Target, a TonB C-terminal domain-containing protein from Myxococcus: MPRTAALLLLLSTLACHHSPDHSRPPRGQDRLTRLLEGPLDADSIRAVIQENREEIRQCYWWVWGTRPLRYGKTTIRFVIAADGYVSEAKVEKTTLYESEMEDCIVGQVRTWRFPKPSTKLGKVVVSYPFIFKQPS

Starting nanobody, numbered sequentially along the chain: QVQLVQSGGGLVQAGGSLRLSCAASVRNILLFPMGWYRQAPGKQRELVADIRLFGGTNYADSGKGRFTISRDNAKNTVYLQMNRLKPEDTAVYYCHAIAGSRPGDDAWGQGTQVTVSS

Here is the predicted structure of the unmutated complex.
Amino acid sequence: MPRTAALLLLLSTLACHHSPDHSRPPRGQDRLTRLLEGPLDADSIRAVIQENREEIRQCYWWVWGTRPLRYGKTTIRFVIAADGYVSEAKVEKTTLYESEMEDCIVGQVRTWRFPKPSTKLGKVVVSYPFIFKQPS
Amino acid sequence: QVQLVQSGGGLVQAGGSLRLSCAASVRNILLFPMGWYRQAPGKQRELVADIRLFGGTNYADSGKGRFTISRDNAKNTVYLQMNRLKPEDTAVYYCHAIAGSRPGDDAWGQGTQVTVSS
């Protein structure tokens, strides 16, 4: 059935991207689960932050979605404890100076999990800039 | 300072339902990850459920499938709907909000007793 087959090929293409196919990329939650099983290093730290970026974007849009947009940088300093949880998070530097957004970001970071630091390190301090800029 | 005021709770027969409420004294409850903990006599306080800004929820195994956490942003209130209650759910339930830089800065509700009789 050529015309039905052509329409099915379009749906099969979409289904291959959305169906329960083992070749389909894992969802963000599944990727985070596997990431947590590996070692803590700079790459895994960035990957965990990347998997959680939507929570940071929601803090931004929740505050700025009804106001004129502002761009800038908020640097968060946080501590990854021996169990992989964040034991402290705070604003280190900011150019936005918006306390509601910054408190939201700190609160989200405090919910994050990372791969456990090696027993030699104990805990790891991270300073990470969240940059909010106009798309180019 | 975030202030959390709880309501709900009480005595219920096994198989029954209760809804706990936690009103927050903030302008924007969405900015604070919140949850429910419980503590039975002689036991450590344990997480029951939490909810984050993006709406992601997490449930302890003991209540998974029976408990639902939800949020009403207009009322600055978080709820815990507890169904098919069991005697082992008997505990003091505490509302919790992440605030500030470390756990010592967090806000806790006053606690409410839930008692499930057989």

All structures and binding changes reported here were predicted by computation, and none was measured.

In the computational screen, R52M with F54L was predicted to weaken binding greatly relative to the starting design. In the binder's CDR2, Arg52 had formed a salt bridge with target Glu55, and Phe54 had rested against target Glu54, Glu55 and Gln58. The variant could not be placed reliably on the target, perhaps for want of the charge, the aromatic ring or both.

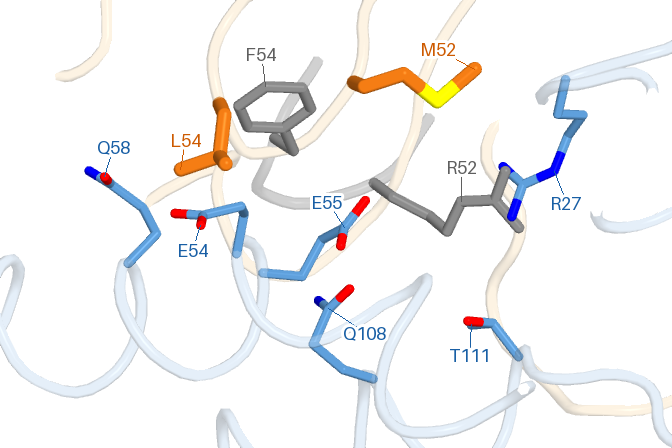
R52M and F54L near target Arg27, Glu54, Glu55 and Gln58, with old side chains gray, new ones orange and target residues blue. Here and below, any dashes link polar atoms that lie close in one sampled model; the discussion ignores those that don't recur across predictions.

The P33Y, D106W variant's affinity was estimated to be far lower than that of the current lead, still the starting design. Pro33 in CDR1 had sat against target Gly107 and Thr111, while Asp106 in CDR3 had paired with target Arg110. No dependable complex emerged. Tyrosine may have been too large to lie so close to the target helix, and tryptophan could not replace the salt bridge.

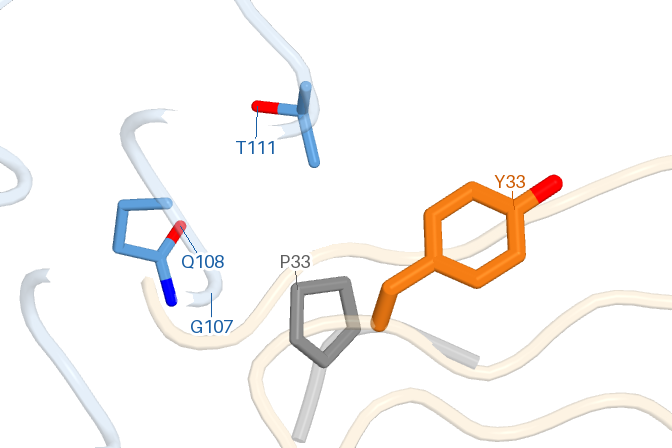
P33Y, laid onto the earlier pose, beside target Gly107, Gln108 and Thr111.

If L30I and S101W were made, binding would probably be severely compromised, according to the prediction. Leu30 in CDR1 had touched target Trp62, and Ser101 in CDR3 had hydrogen-bonded to the backbone of target Ala89 through both its backbone and its hydroxyl. The variant's position was uncertain, but a bulky indole could plausibly have blocked that close approach.

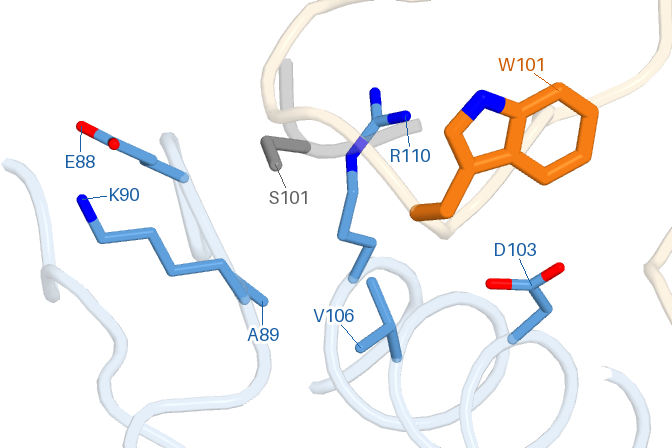
S101W, laid onto the earlier pose, near target Glu88, Ala89, Lys90 and Arg110.

Relative to the current lead, L53Y with R102L seemed to disfavor complex formation in the model. Binder Leu53 had nestled against target Gln58, Cys59 and Gln108, and binder Arg102 had formed a salt bridge with target Glu88. With no trustworthy structure for the variant, crowding by tyrosine and loss of the charge pair both remained possible causes.

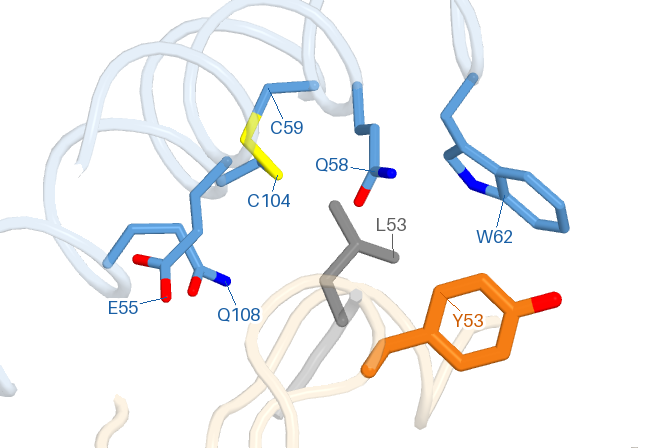
L53Y among target Gln58, Cys59, Trp62 and Gln108.

Checked R52K with R102K in silico; the pair looked like an upgrade in predicted binding. Binder Lys52 kept the salt bridge to target Glu55, lay against that residue and target Thr111, and hydrogen-bonded to the latter. Binder position 102 exchanged its salt bridge with target Glu88 for a backbone hydrogen bond to target Arg110. Elsewhere, binder Arg27 and Leu31 lost contact with target Glu100, and binder Ala99 lost its bond to target Arg110. The slimmer lysines may have fitted better, though these mixed changes gave no clear explanation. This variant became the current lead.

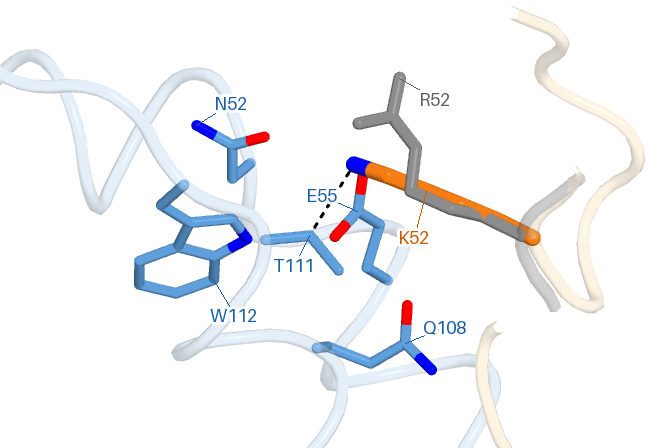
R52K near target Asn52, Glu55 and Thr111.

The screen predicted that L30Q with L53Q would strengthen binding. In the current lead, Leu30 only grazed target Trp62, and Leu53 no longer held any lasting contact. Binder Gln30 found no steady partner, but binder Gln53 settled against target Gln108 and hydrogen-bonded both to it and to the backbone of target Cys104. An amide satisfying these polar groups was the likelier source of the gain, although it was not tested alone. Both substitutions were carried forward.

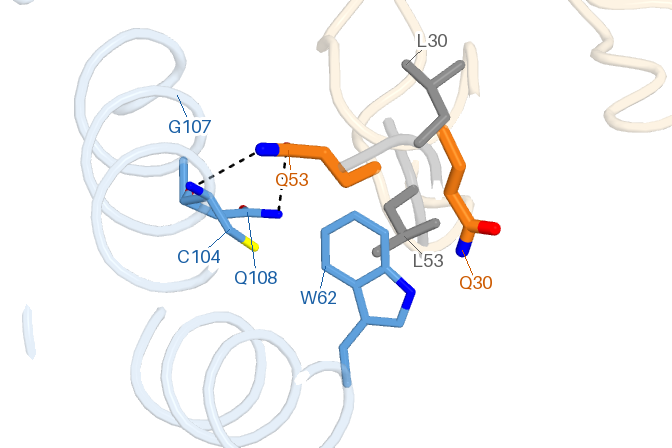
L30Q and L53Q with target Trp62, Cys104, Gly107 and Gln108.

Affinity of the S101T, D106E variant was estimated to be far below that of the current lead. Binder Ser101 had paired backbone to backbone with target Ala89, and binder Asp106 had bridged to target Arg110. Although the hydroxyl and the negative charge were preserved, the variant had no convincing binding mode. This suggested that one or both sites were sensitive to even one extra carbon.

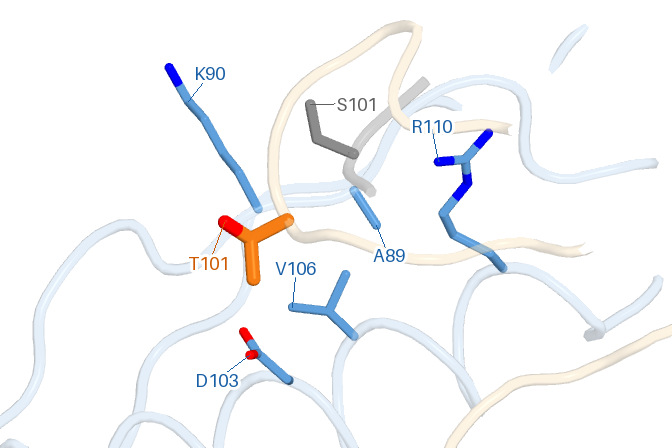
S101T near target Ala89, Lys90, Val106 and Arg110.

With Q53R and S101A, the model indicated, binding would probably be compromised. Binder Arg53 leaned on target Trp62 and Cys104 but lacked glutamine's hydrogen bonds to target Cys104 and Gln108. Binder Ala101 retained the backbone bond to target Ala89, so the bonds lost at position 53 offered the more apparent explanation.

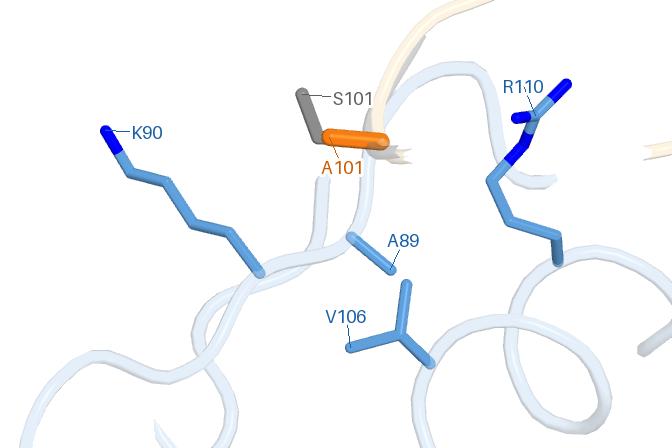
S101A beside target Ala89, Lys90, Val106 and Arg110.

Against the current lead, G56K with P103V appeared to favor formation of the modelled complex. Gly56 in CDR2 had made no lasting contact, whereas lysine reached target Glu55 and formed a salt bridge. Pro103 in CDR3 had only brushed target Ser87 and Arg110, whereas valine lay against Ser87 and made a backbone-to-backbone hydrogen bond with it. Replacing proline frees a backbone NH and relaxes the chain's geometry, which may have allowed this pairing. Both substitutions joined the current lead.

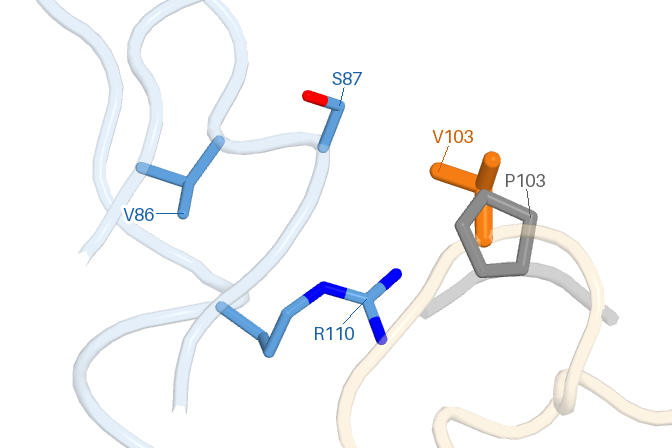
P103V beside target Val86, Ser87 and Arg110.

Checked F54V with K102E in silico; predicted binding showed a large downgrade. Binder Phe54 had by now been lodged among target Gln58, Cys59, Trp62 and Cys104, of which valine reached only Gln58. Binder Glu102 kept the backbone bond to target Arg110 but brought a negative charge close to target Glu88. The binder also lost the bond from its Lys52 to target Asn52. Poorer packing and charge repulsion could each have contributed.

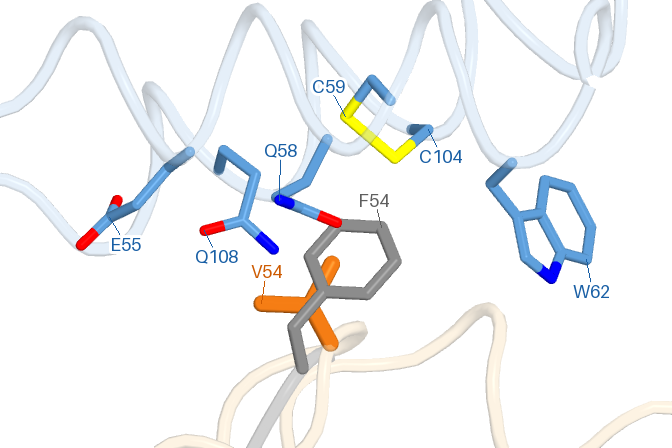
F54V among target Gln58, Cys59, Trp62 and Cys104.

In the next trial, D50L with I98V was predicted to weaken binding sharply. Asp50 in CDR2 had formed a salt bridge with target Arg113, while leucine merely touched target Thr111. Ile98 in CDR3 had covered target Arg110 and Thr111, while the shorter valine met only Arg110. The binder shifted, gaining some contacts but losing the backbone bonds from its Gly100 and Ser101 to target Arg110 and Ala89, respectively. One or both original residues probably helped hold CDR3 in register.

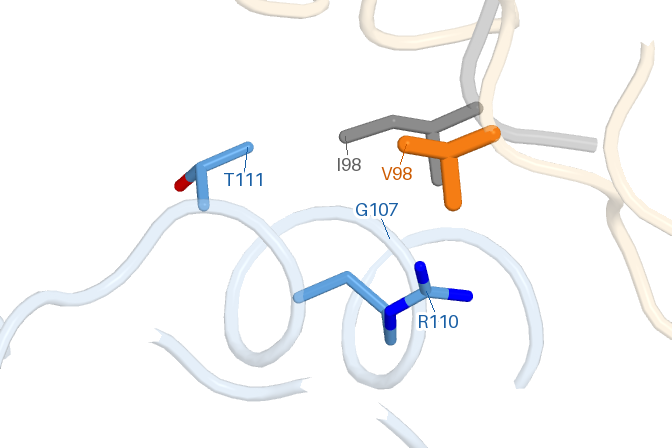
I98V near target Gly107, Arg110 and Thr111.

The Q53F, I98F variant's estimated affinity was much lower than the current lead's. Binder Phe53 contacted target Trp62 and Cys104 at the expense of glutamine's hydrogen bonds. Binder Phe98 still met target Arg110 and Thr111, but binder Pro33 came away from target Gly107. Added hydrophobic bulk apparently did not compensate for the lost polar bonds and altered fit.

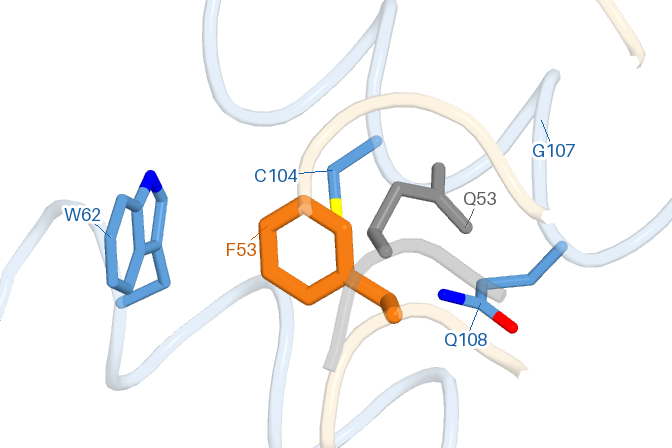
Q53F among target Trp62, Cys104, Gly107 and Gln108.

Were F54L and S101D made, binding would be expected to suffer badly. Binder Leu54 kept target Gln58 and Trp62 but lost the ring's contacts with target Cys59 and Cys104. Binder Asp101 retained the backbone pairing with target Ala89 and touched target Lys90, but serine's side-chain bond to Ala89 was gone. Either loss could have mattered.

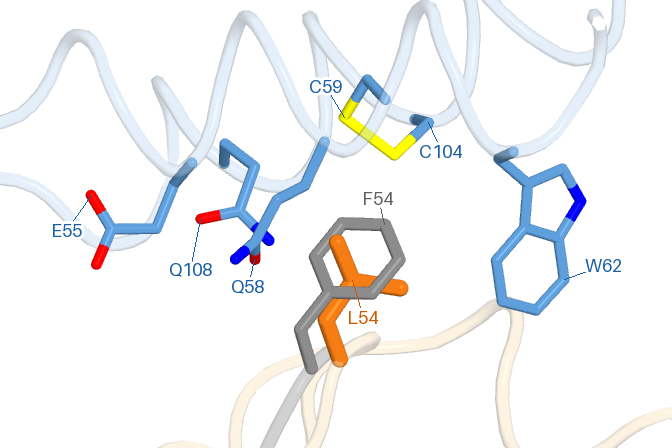
F54L among target Gln58, Cys59, Trp62 and Cys104.

Relative to the current lead, F54T with S101D seemed to strongly disfavor the computed complex. Binder Asp101 behaved as in the previous trial, and binder Thr54 touched only target Glu55 and Gln58. The salt bridge from binder Lys56 to target Glu55 disappeared, as did contact between binder Ile98 and target Thr111. Threonine looked too small and polar for the patch around target Trp62, though its effect could not be separated from that of S101D.

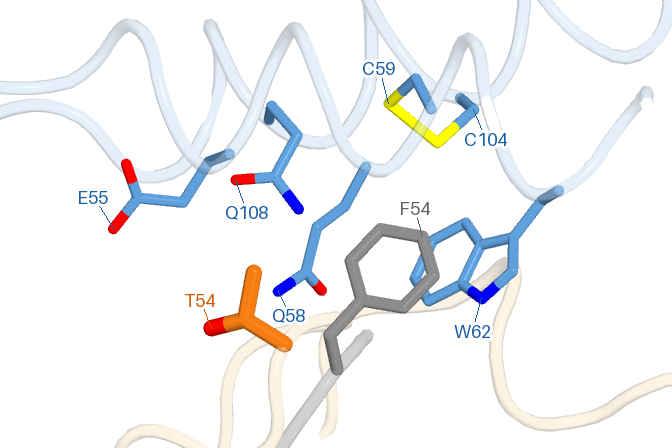
F54T near target Glu55, Gln58, Trp62 and Cys104.

Checked K52R with V103S in silico; this looked like a downgrade in predicted binding. Binder Arg52 kept lysine's hydrogen bond to target Asn52 and added one to target Gln108, but no longer lay against target Thr111. Binder Ser103 preserved the backbone bond to target Ser87 without valine's packing. Close nonpolar contact may have been worth more than the added hydrogen bond.

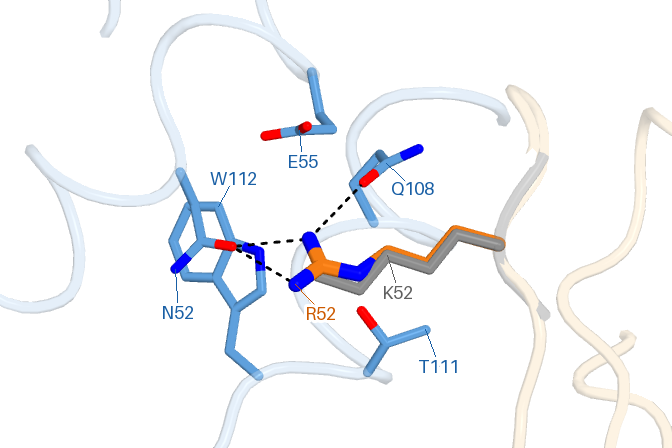
K52R near target Asn52, Gln108 and Thr111.

In the screen, K56R with D106Q was predicted to weaken binding greatly. Binder Lys56 and Asp106 had formed salt bridges with target Glu55 and Arg110, respectively, and the variant found no reliable position. Arginine preserved its site's charge while glutamine did not, making the lost pairing with target Arg110 a plausible but unproven cause.

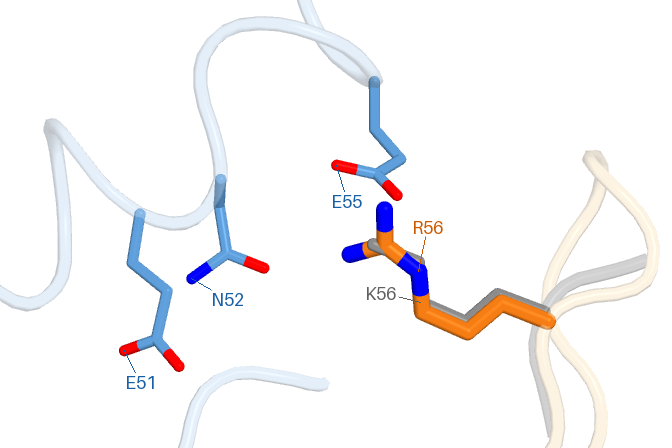
K56R, laid onto the earlier pose, near target Glu51, Asn52 and Glu55.

The S101D, D106Y variant's affinity was estimated to fall far short of the current lead's. The substitutions removed the binder hydroxyl that had bonded to target Ala89 and the carboxylate that had paired with target Arg110. The complex was too uncertain to show new contacts, but both changes could have loosened CDR3.

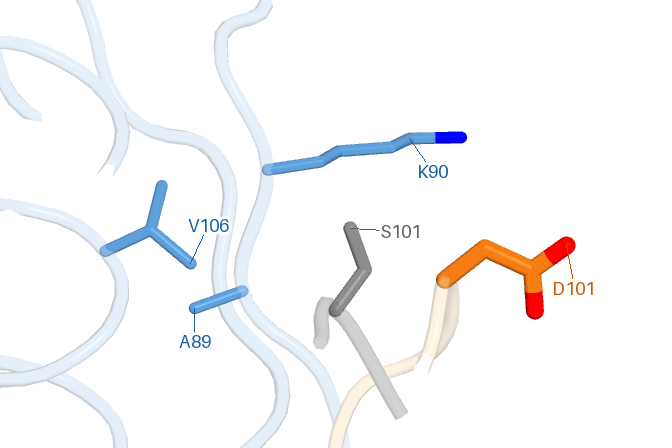
S101D, laid onto the earlier pose, beside target Ala89, Lys90 and Val106.

The best design overall carried L30Q, R52K, L53Q, G56K, R102K and P103V. It had a confidently modelled interface and was predicted to bind far better than the starting nanobody.

Final sequence: QVQLVQSGGGLVQAGGSLRLSCAASVRNIQLFPMGWYRQAPGKQRELVADIKQFGKTNYADSGKGRFTISRDNAKNTVYLQMNRLKPEDTAVYYCHAIAGSKVGDDAWGQGTQVTVSS

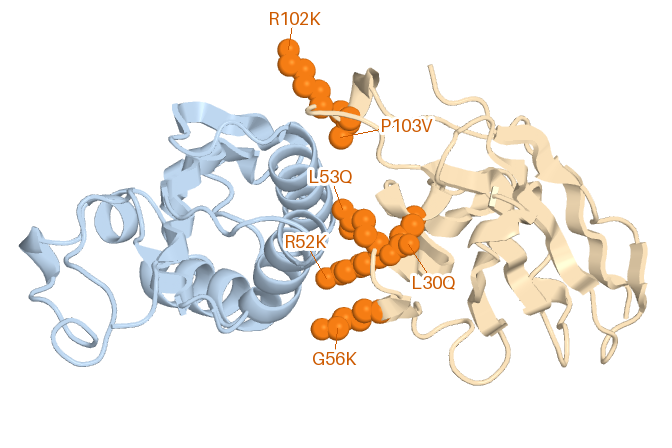
The final complex, with the target pale blue, the binder pale orange and side chains that differ from the start as orange spheres.

The predictions favored a binder that gripped the target's helices with CDR2 and paired with its strand through CDR3, although every trial changed two residues, so individual preferences remained inferences. In CDR2 they favored an acidic Asp50 opposite target Arg113, Lys52 against target Asn52 and Thr111, a hydrogen-bonding Gln53 at target Cys104 and Gln108, an aromatic Phe54 beside target Cys59 and Trp62, and a basic Lys56 opposite target Glu55. In CDR1, nonpolar Leu31 met target Trp62, and compact Pro33 fitted against target Gly107 and Thr111.

In CDR3 they favored aliphatic Ile98 over target Arg110 and Thr111, a small Ser101 bonded to target Ala89, and Val103 packed and backbone-paired with target Ser87. Target Arg110 was also held by backbone bonds from binder Gly100 and Lys102 and by a salt bridge from binder Asp106, and every variant replacing that aspartate was predicted to bind far worse. The other changes to avoid in the binder were shrinking Phe54, replacing Ser101, removing the charge of Asp50, trading Gln53's hydrogen bonds for bulk, and placing an acid at position 102 next to target Glu88.